Designing a minibinder against a glycosyltransferase 2-like domain-containing protein from Candidatus Amesbacteria

Target sequence: MRSPPTIDAVIPCFNESSTVASVITACINSQCFNKIITVDDASTDQSPSVLQTYSSQIQLIKHNQNLGKFAAVLTAIKNSKADLVFLLDADLINLTPQLLSQSIDAFNRHPIDMLIIPFKSGLLDFLTRKVHWNEIQSGQRILRRHHFLKLKKYHRARFALETILNQQAILHQWKTQVFYPPQPLIPITPSKLKKHGLLKGLAEEVRMCREIILFTSLSDHIRQCQYILHPPKLPR

Starting binder: MLEALKIALEIVKEILENNPDMPEEDREELEDFEEALEDFIEEIEANGGKFSDEDLEIAYAVLIYVSALRATFQ

Co-folded model of the target and the binder:
Amino acid sequence: MRSPPTIDAVIPCFNESSTVASVITACINSQCFNKIITVDDASTDQSPSVLQTYSSQIQLIKHNQNLGKFAAVLTAIKNSKADLVFLLDADLINLTPQLLSQSIDAFNRHPIDMLIIPFKSGLLDFLTRKVHWNEIQSGQRILRRHHFLKLKKYHRARFALETILNQQAILHQWKTQVFYPPQPLIPITPSKLKKHGLLKGLAEEVRMCREIILFTSLSDHIRQCQYILHPPKLPR
Amino acid sequence: MLEALKIALEIVKEILENNPDMPEEDREELEDFEEALEDFIEEIEANGGKFSDEDLEIAYAVLIYVSALRATFQ
């Protein structure tokens, strides 16, 4: 009988002061992680103050300038000794300890290389779910740490981390699985409390989609969907 | 631009009226969008029809979203 693999949580953070505490708290309460590694990517809001309140329970690393999500994740993974890393965005509002443990159990049930936990988009969700954007561009993933360390050359890919992981899965024939949570993960909540907050959120989502499409192509997105959503069946 | 936004608003109203079997969650989301778009249009009109750079970014996103909605509910 082999010991279960060790796993660290990896939480890149840039200007997510309103949500990062709930993500960290879910990780702590799950009791699943050897370490919880959070990288503050030179935030300009209250994120550093929020992160500091958890300093006894997390490993906090600070960048002195904004280097982007890929670089922040790479920094965290270089400071990990775990077999696995659980990548988590800092903007999730409904992450639970139970979802974390269920995702880890799903990864460990079969010999896979990467697990993807989809999110729910904002106003564009009816489109993004039809084209599987919520799976392909999800930042919530479990993967083997050593696979990520080979990707250091992509450290400047601000909005392309997930695309790069998908392309690596295709290139190296990683065994991948999508884990659909009973309650969809919600990275952004439209706010009726702020004037035009809903429309500003839509504009940000459109800009992000455009930037990712400019980095890749539509045919590349289709290839990613075909590989990720139709993997070979795994033995029971 | 302001005229295009008013047309987009009418399209959303038509979609809501002509699709009574729409799932409740989707309907509530579109009603929230309709209200936000109405408020945005009124604010632009109160400002003499002038768009800031941020207002233009919002306007383009609205037009893209409503175009996609129209295609979905054809």

All structures and binding outcomes here are computed predictions, with no measurements behind them.

1. Q: What happens when binder Phe40, in helix 2, is changed to Tyr? A: The design ranks about the same, and the starting binder remains the reference. Phe40 lies against target His196 and Leu199, while Tyr keeps only Leu199. An aromatic ring with an added hydroxyl seems tolerated, but brings no advantage.

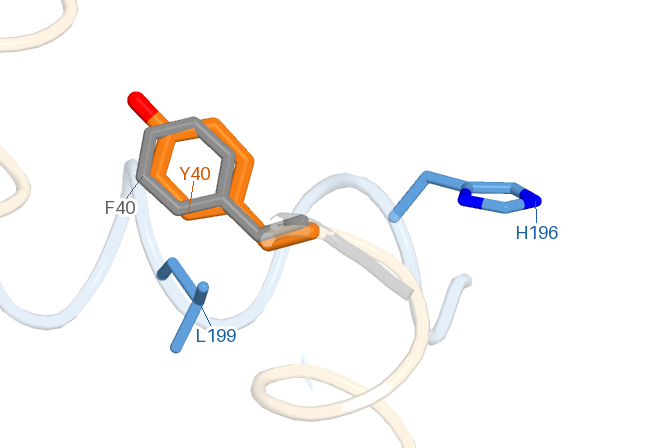
Phe40 to Tyr beside target His196 and Leu199, with the old side chain gray, the new one orange and target residues blue. Dashes in these pictures mark polar contacts in a single prediction; a bond that most other predictions lack is treated as absent in the text.

2. Q: How does Glu54 to Trp, in binder helix 3, fare? A: The ranking hardly moves, so Glu54 stays. Its salt bridge with target Lys200 gives way to glancing contact with Glu204 and Arg207, suggesting that this bridge is dispensable.

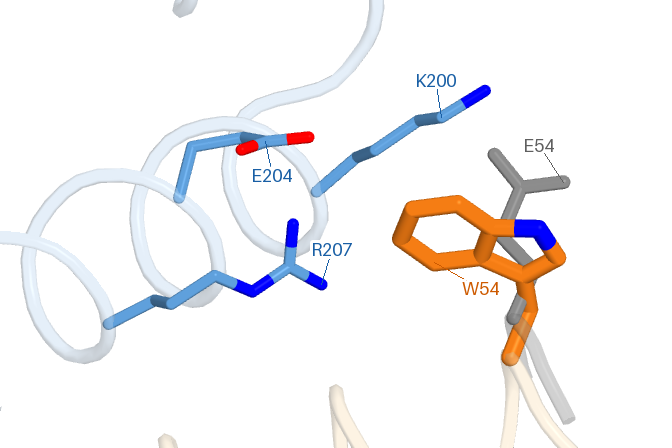
Glu54 to Trp, with target Lys200, Glu204 and Arg207.

3. Q: What does Ala36 to Ser do in binder helix 2? A: Predicted binding is stronger, and this becomes the reference. Ala touches target Leu199, whereas Ser reaches Leu198 too, and binder Ile58 gains contact with target Lys200. Ser is polar but small, so a snugger fit may explain the gain.

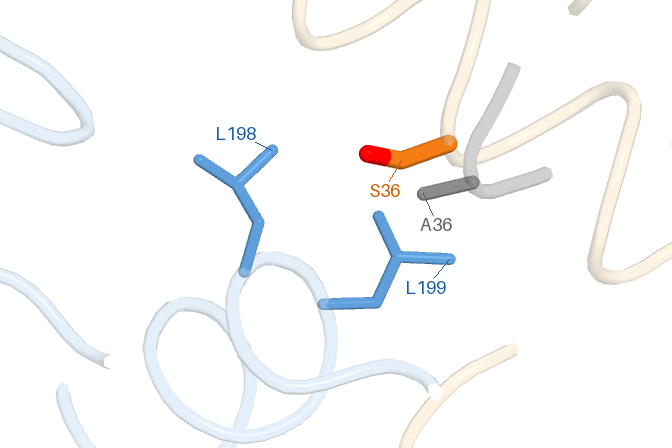
Ala36 to Ser, with target Leu198 and Leu199.

4. Q: And Asp32 to Gln, in the same helix? A: It ranks level with the reference and is not kept. Asp rests against target Lys192 and forms a salt bridge with it; neutral Gln offers a hydrogen bond instead, which apparently serves as well. Binder Glu25 also comes near the like-charged target Asp125.

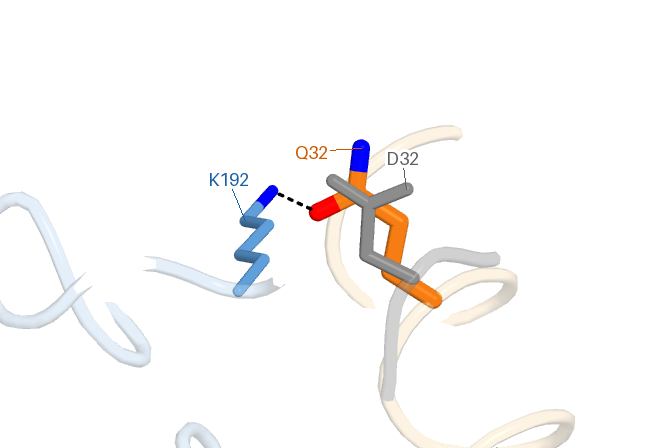
Asp32 to Gln, with target Lys192.

5. Q: What follows from Phe33 to Val, in binder helix 2? A: The design ranks far lower, and Phe33 stays. Val touches target Leu198 in place of Leu199. Binder Glu29 loses its hydrogen bond to the backbone of target Asp125, and binder Asp32 loses hold of target Lys192. A short, branched side chain probably cannot fill the ring's space, unsettling its neighbors.

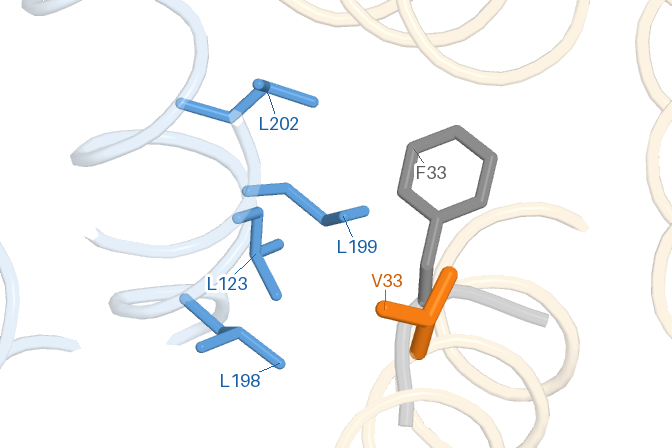
Phe33 to Val, with target Leu123, Leu198, Leu199 and Leu202.

6. Q: How does the calculation treat Glu29 to Asp, in binder helix 2? A: It favors the replacement, which joins Ser36 in the reference. Glu touches target Leu124 and hydrogen-bonds to the Asp125 backbone; the shorter Asp meets Leu123 instead. Binder Phe33 and Tyr65 also gain Leu123, and Tyr65 trades target Leu127 for Phe126, while binder Thr72 loses target Lys130. Better nonpolar packing around Leu123 may outweigh the lost bond.

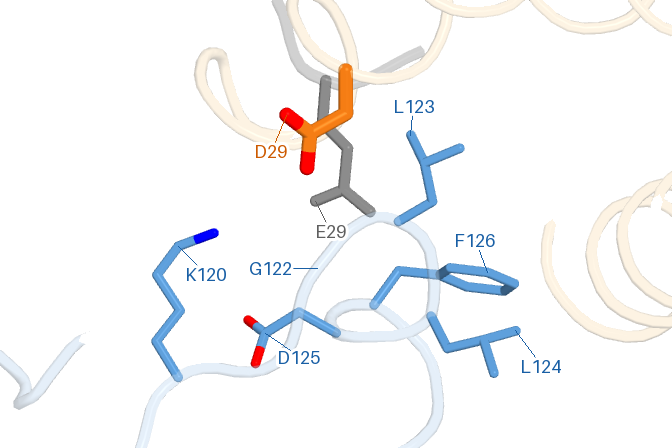
Glu29 to Asp, with target Lys120, Gly122, Leu123, Leu124, Asp125 and Phe126.

7. Q: What comes of Gln74 to Leu, at the binder's C-terminus? A: The rank is essentially unchanged, and Gln74 stays. Neither side chain makes lasting contact with the target. Elsewhere, binder Asp29 gains a salt bridge with target Lys120, and binder Phe73 leaves target Phe126.

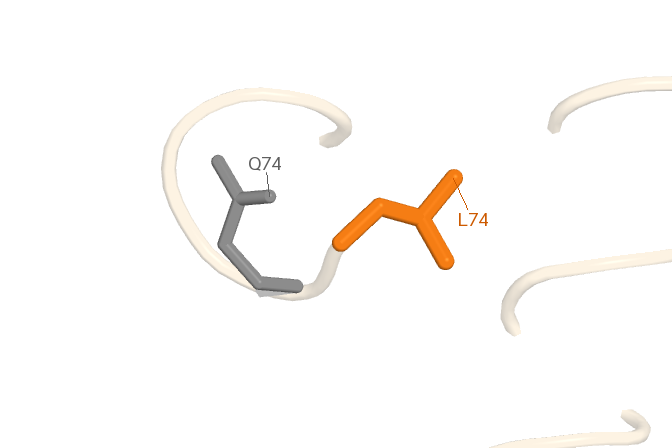
Gln74 to Leu, with no target residue near enough to draw.

8. Q: What about Phe33 to Leu, in binder helix 2? A: Predicted binding is weaker, so the reference stands. Phe spans target Leu123 and Leu199, but Leu reaches only Leu123. Binder Tyr65 shifts from target Phe126 to Leu127 and hydrogen-bonds to the Leu123 backbone, and binder Ala68 also meets Leu127. As with Val, being hydrophobic seems insufficient without the ring's reach.

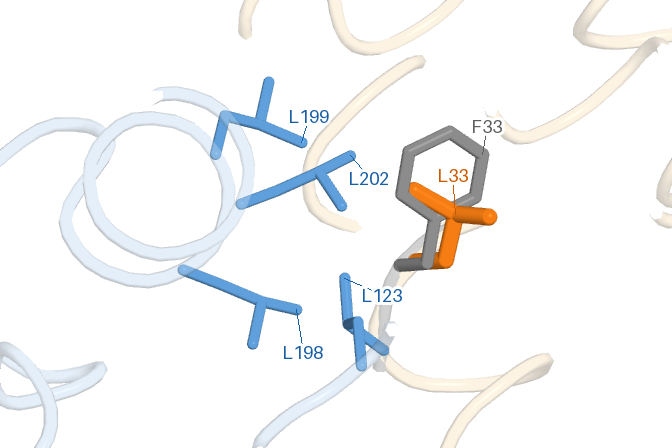
Phe33 to Leu, with target Leu123, Leu198, Leu199 and Leu202.

9. Q: How does Glu17 to Lys, in binder helix 1, compare? A: It ranks about the same and is left behind. Neither residue engages the target steadily, which probably explains why reversing the charge matters little. Binder Ser36 picks up target Leu198 in this model.

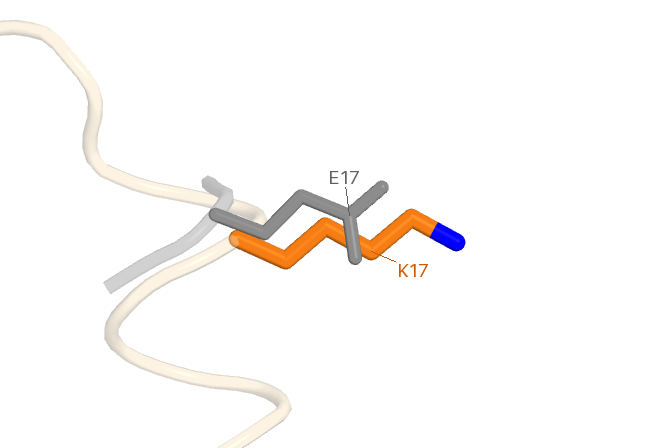
Glu17 to Lys, with no target residue within drawing range.

10. Q: What does Glu25 to Leu do in binder helix 2? A: The calculation disfavors it, and Glu25 stays. Glu forms a salt bridge with target Arg129, although it lies near the like-charged Asp125. Leu gives up both interactions and leans on target Lys120, with which binder Asp29 now pairs. The acid's attraction seems worth more than its repulsion costs.

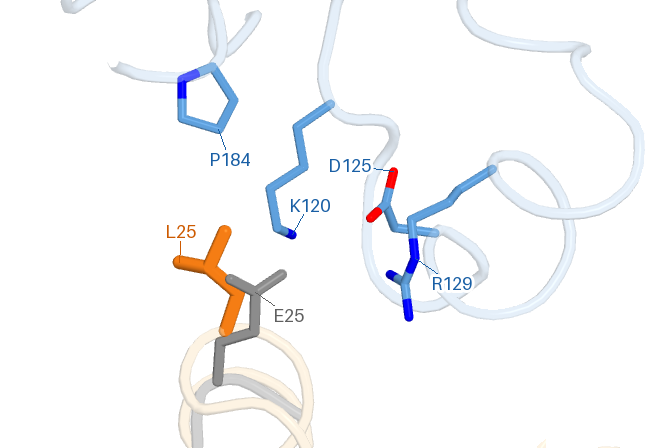
Glu25 to Leu, with target Lys120, Asp125, Arg129 and Pro184.

11. Q: How do Ala61 to Tyr and Thr72 to Glu, both in binder helix 3, fare together? A: The pair ranks worse, and neither is kept. Ala61 nestles among target Leu202, Ala203 and Val206; Tyr loses Leu202 and extends to Arg207. Residue 72 exchanges contact with target Phe126 for a salt bridge with Lys130. New contacts elsewhere, including binder Leu30 with target Phe126, do not rescue the design. Crowding at 61 or lost packing at 72 could be responsible.

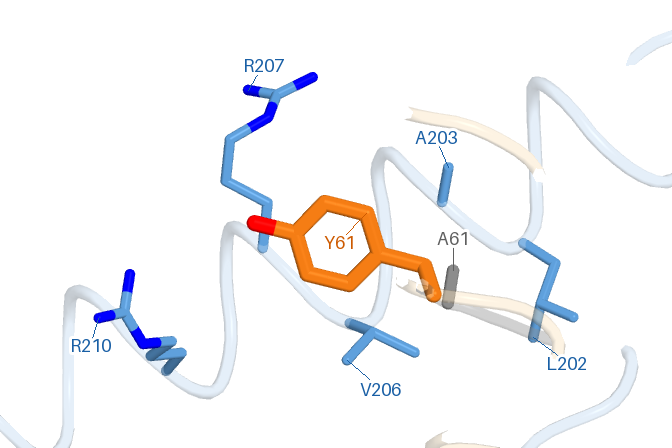
Ala61 to Tyr, with target Leu202, Ala203, Val206, Arg207 and Arg210.

12. Q: What happens with Phe40 to Gln, in binder helix 2? A: Predicted binding is far weaker, and Phe40 stays. The variant cannot be placed reliably on the target, so its contacts are unknown. A flexible amide probably cannot cover target His196 and Leu199 as Phe does, whereas Tyr at least retains a ring.

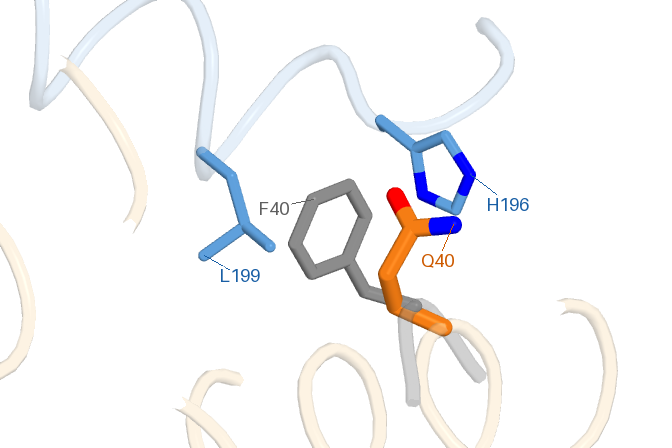
Phe40 to Gln, overlaid on the earlier design's pose, with target His196 and Leu199.

13. Q: What is the effect of Leu37 to Phe in binder helix 2 with Ala68 to Val in helix 3? A: The design ranks lower, and both are dropped. Residue 37 only grazes target Leu199 either way. Ala68 brushes target Phe126 and Leu127, while Val settles against Phe126. Binder Asp29, Val62 and Tyr65 also gain interactions, so the contacts do not explain the decline, and neither replacement can be singled out.

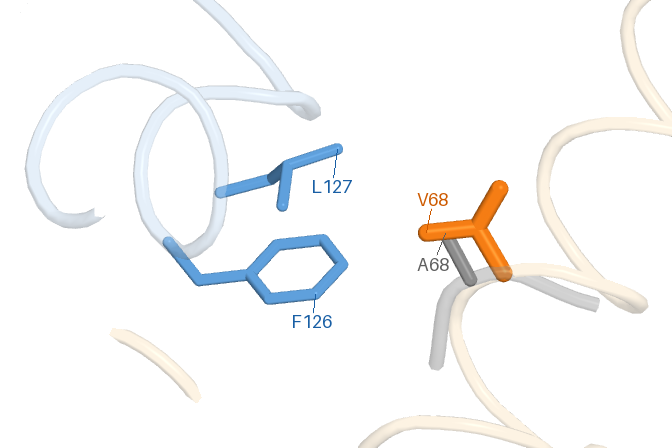
Ala68 to Val, with target Phe126 and Leu127.

14. Q: How does Tyr65 to Phe, in binder helix 3, rank? A: It comes out about even, and the reference keeps Tyr65. Both rings lie against target Leu123, Leu124, Phe126 and Leu202. The hydroxyl appears to add little in this nonpolar setting.

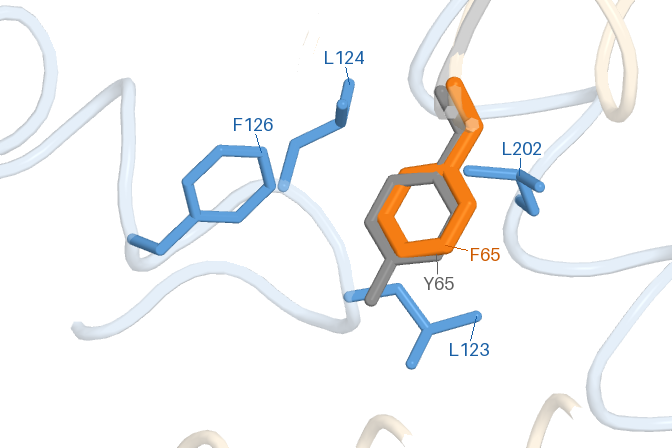
Tyr65 to Phe, with target Leu123, Leu124, Phe126 and Leu202.

15. Q: What follows from Ser36 to Met in binder helix 2 with Val62 to Ala in helix 3? A: The pair is strongly disfavored and is not carried forward. In the reference, Ser36 sits against target Leu199, and Val62 lightly touches Leu199 and Leu202. The variant has no dependable binding position. Met may crowd a tight spot, or Ala may leave a cavity; the trial cannot separate these possibilities.

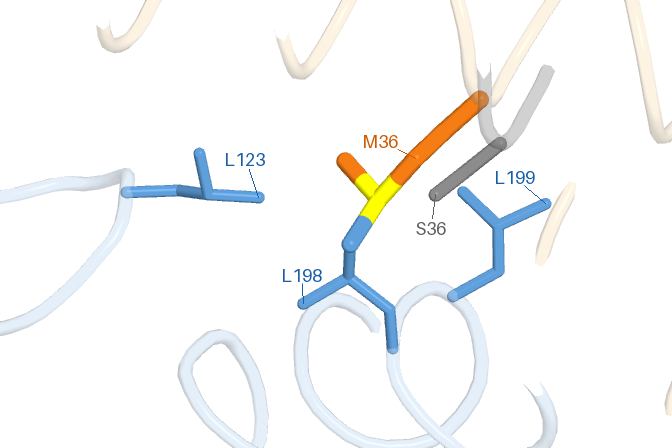
Ser36 to Met, with target Leu123, Leu198 and Leu199.

16. Q: What do Ile64 to Thr and Ala68 to Leu do together in binder helix 3? A: The design ranks higher and becomes the reference. Thr64 makes firm contact with target Val206, which Ile only skims. Leu68 rests on target Leu127, where Ala merely brushes it and Phe126. Binder Phe33 also gains target Leu202. Closer packing plausibly helps, though the credit belongs to the pair.

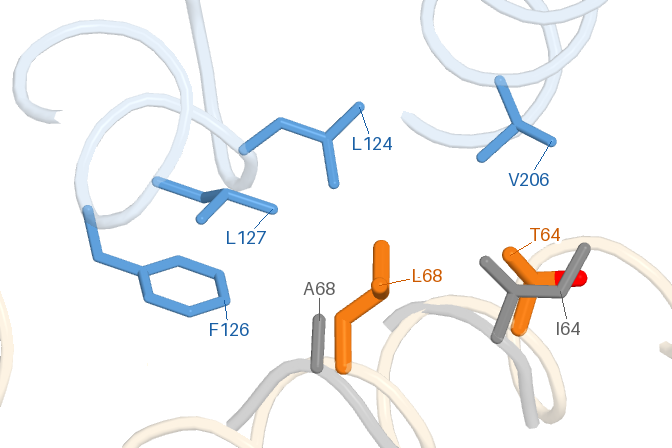
Ala68 to Leu and Ile64 to Thr, with target Leu124, Phe126, Leu127 and Val206.

17. Q: How does Phe40 to Asn, in binder helix 2, fare? A: It ranks far worse, leaving the reference unchanged. Phe covers target His196 and Leu199, but with Asn no trustworthy arrangement of the complex emerges. Together with the Gln and Tyr results, this suggests a need for a broad, largely nonpolar side chain.

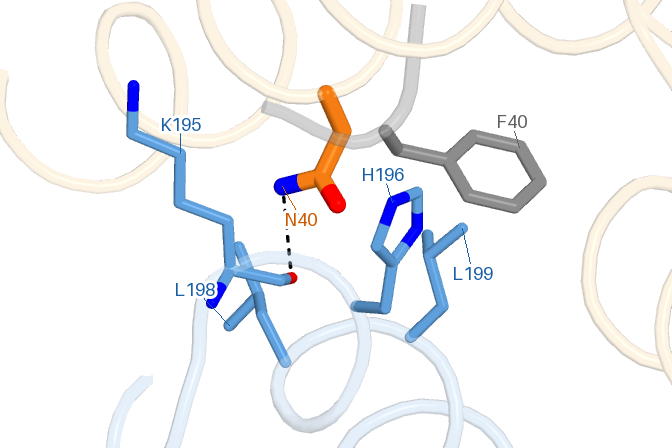
Phe40 to Asn, with target Lys195, His196, Leu198 and Leu199.

The best design overall comes from trial 16 and carries Glu29 to Asp, Ala36 to Ser, Ile64 to Thr and Ala68 to Leu. It ranks far better than the starting binder, and its interface is predicted with confidence.

Final binder: MLEALKIALEIVKEILENNPDMPEEDREDLEDFEESLEDFIEEIEANGGKFSDEDLEIAYAVLTYVSLLRATFQ

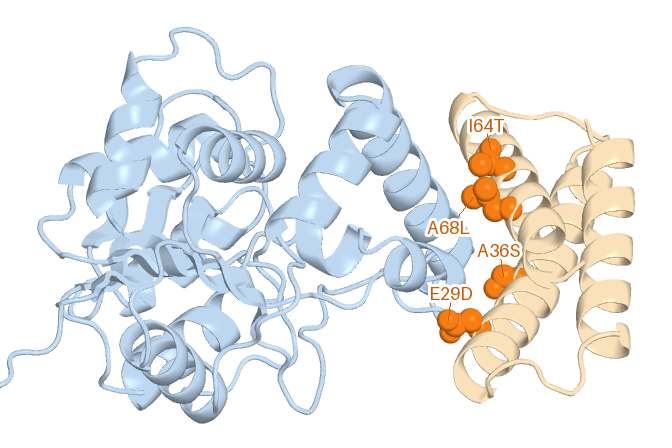
The final complex, with the target pale blue, the binder pale orange and side chains that differ from the start as orange spheres.

The predictions favor a binder whose helices 2 and 3 cover the target's hydrophobic surface around Leu123, Phe126, Leu127, Leu199, Leu202 and Val206. Aromatic rings carry much of this interface: Phe at binder position 33, and Phe or Tyr at 40 and 65. Between them, the calculation prefers small Ser at 36 and short Asp at 29, with Thr64 and Leu68 favored as a pair. Binder Leu69, Thr72 and Phe73 also contact target Phe126, though none is tested alone.

At the edge, the predictions favor Glu over Leu at binder position 25, near target Lys120 and Arg129, while the charges at 32 and 54 appear replaceable. They argue against Val or Leu at 33, amides at 40, and the combinations Tyr61 with Glu72, Phe37 with Val68, and Met36 with Ala62.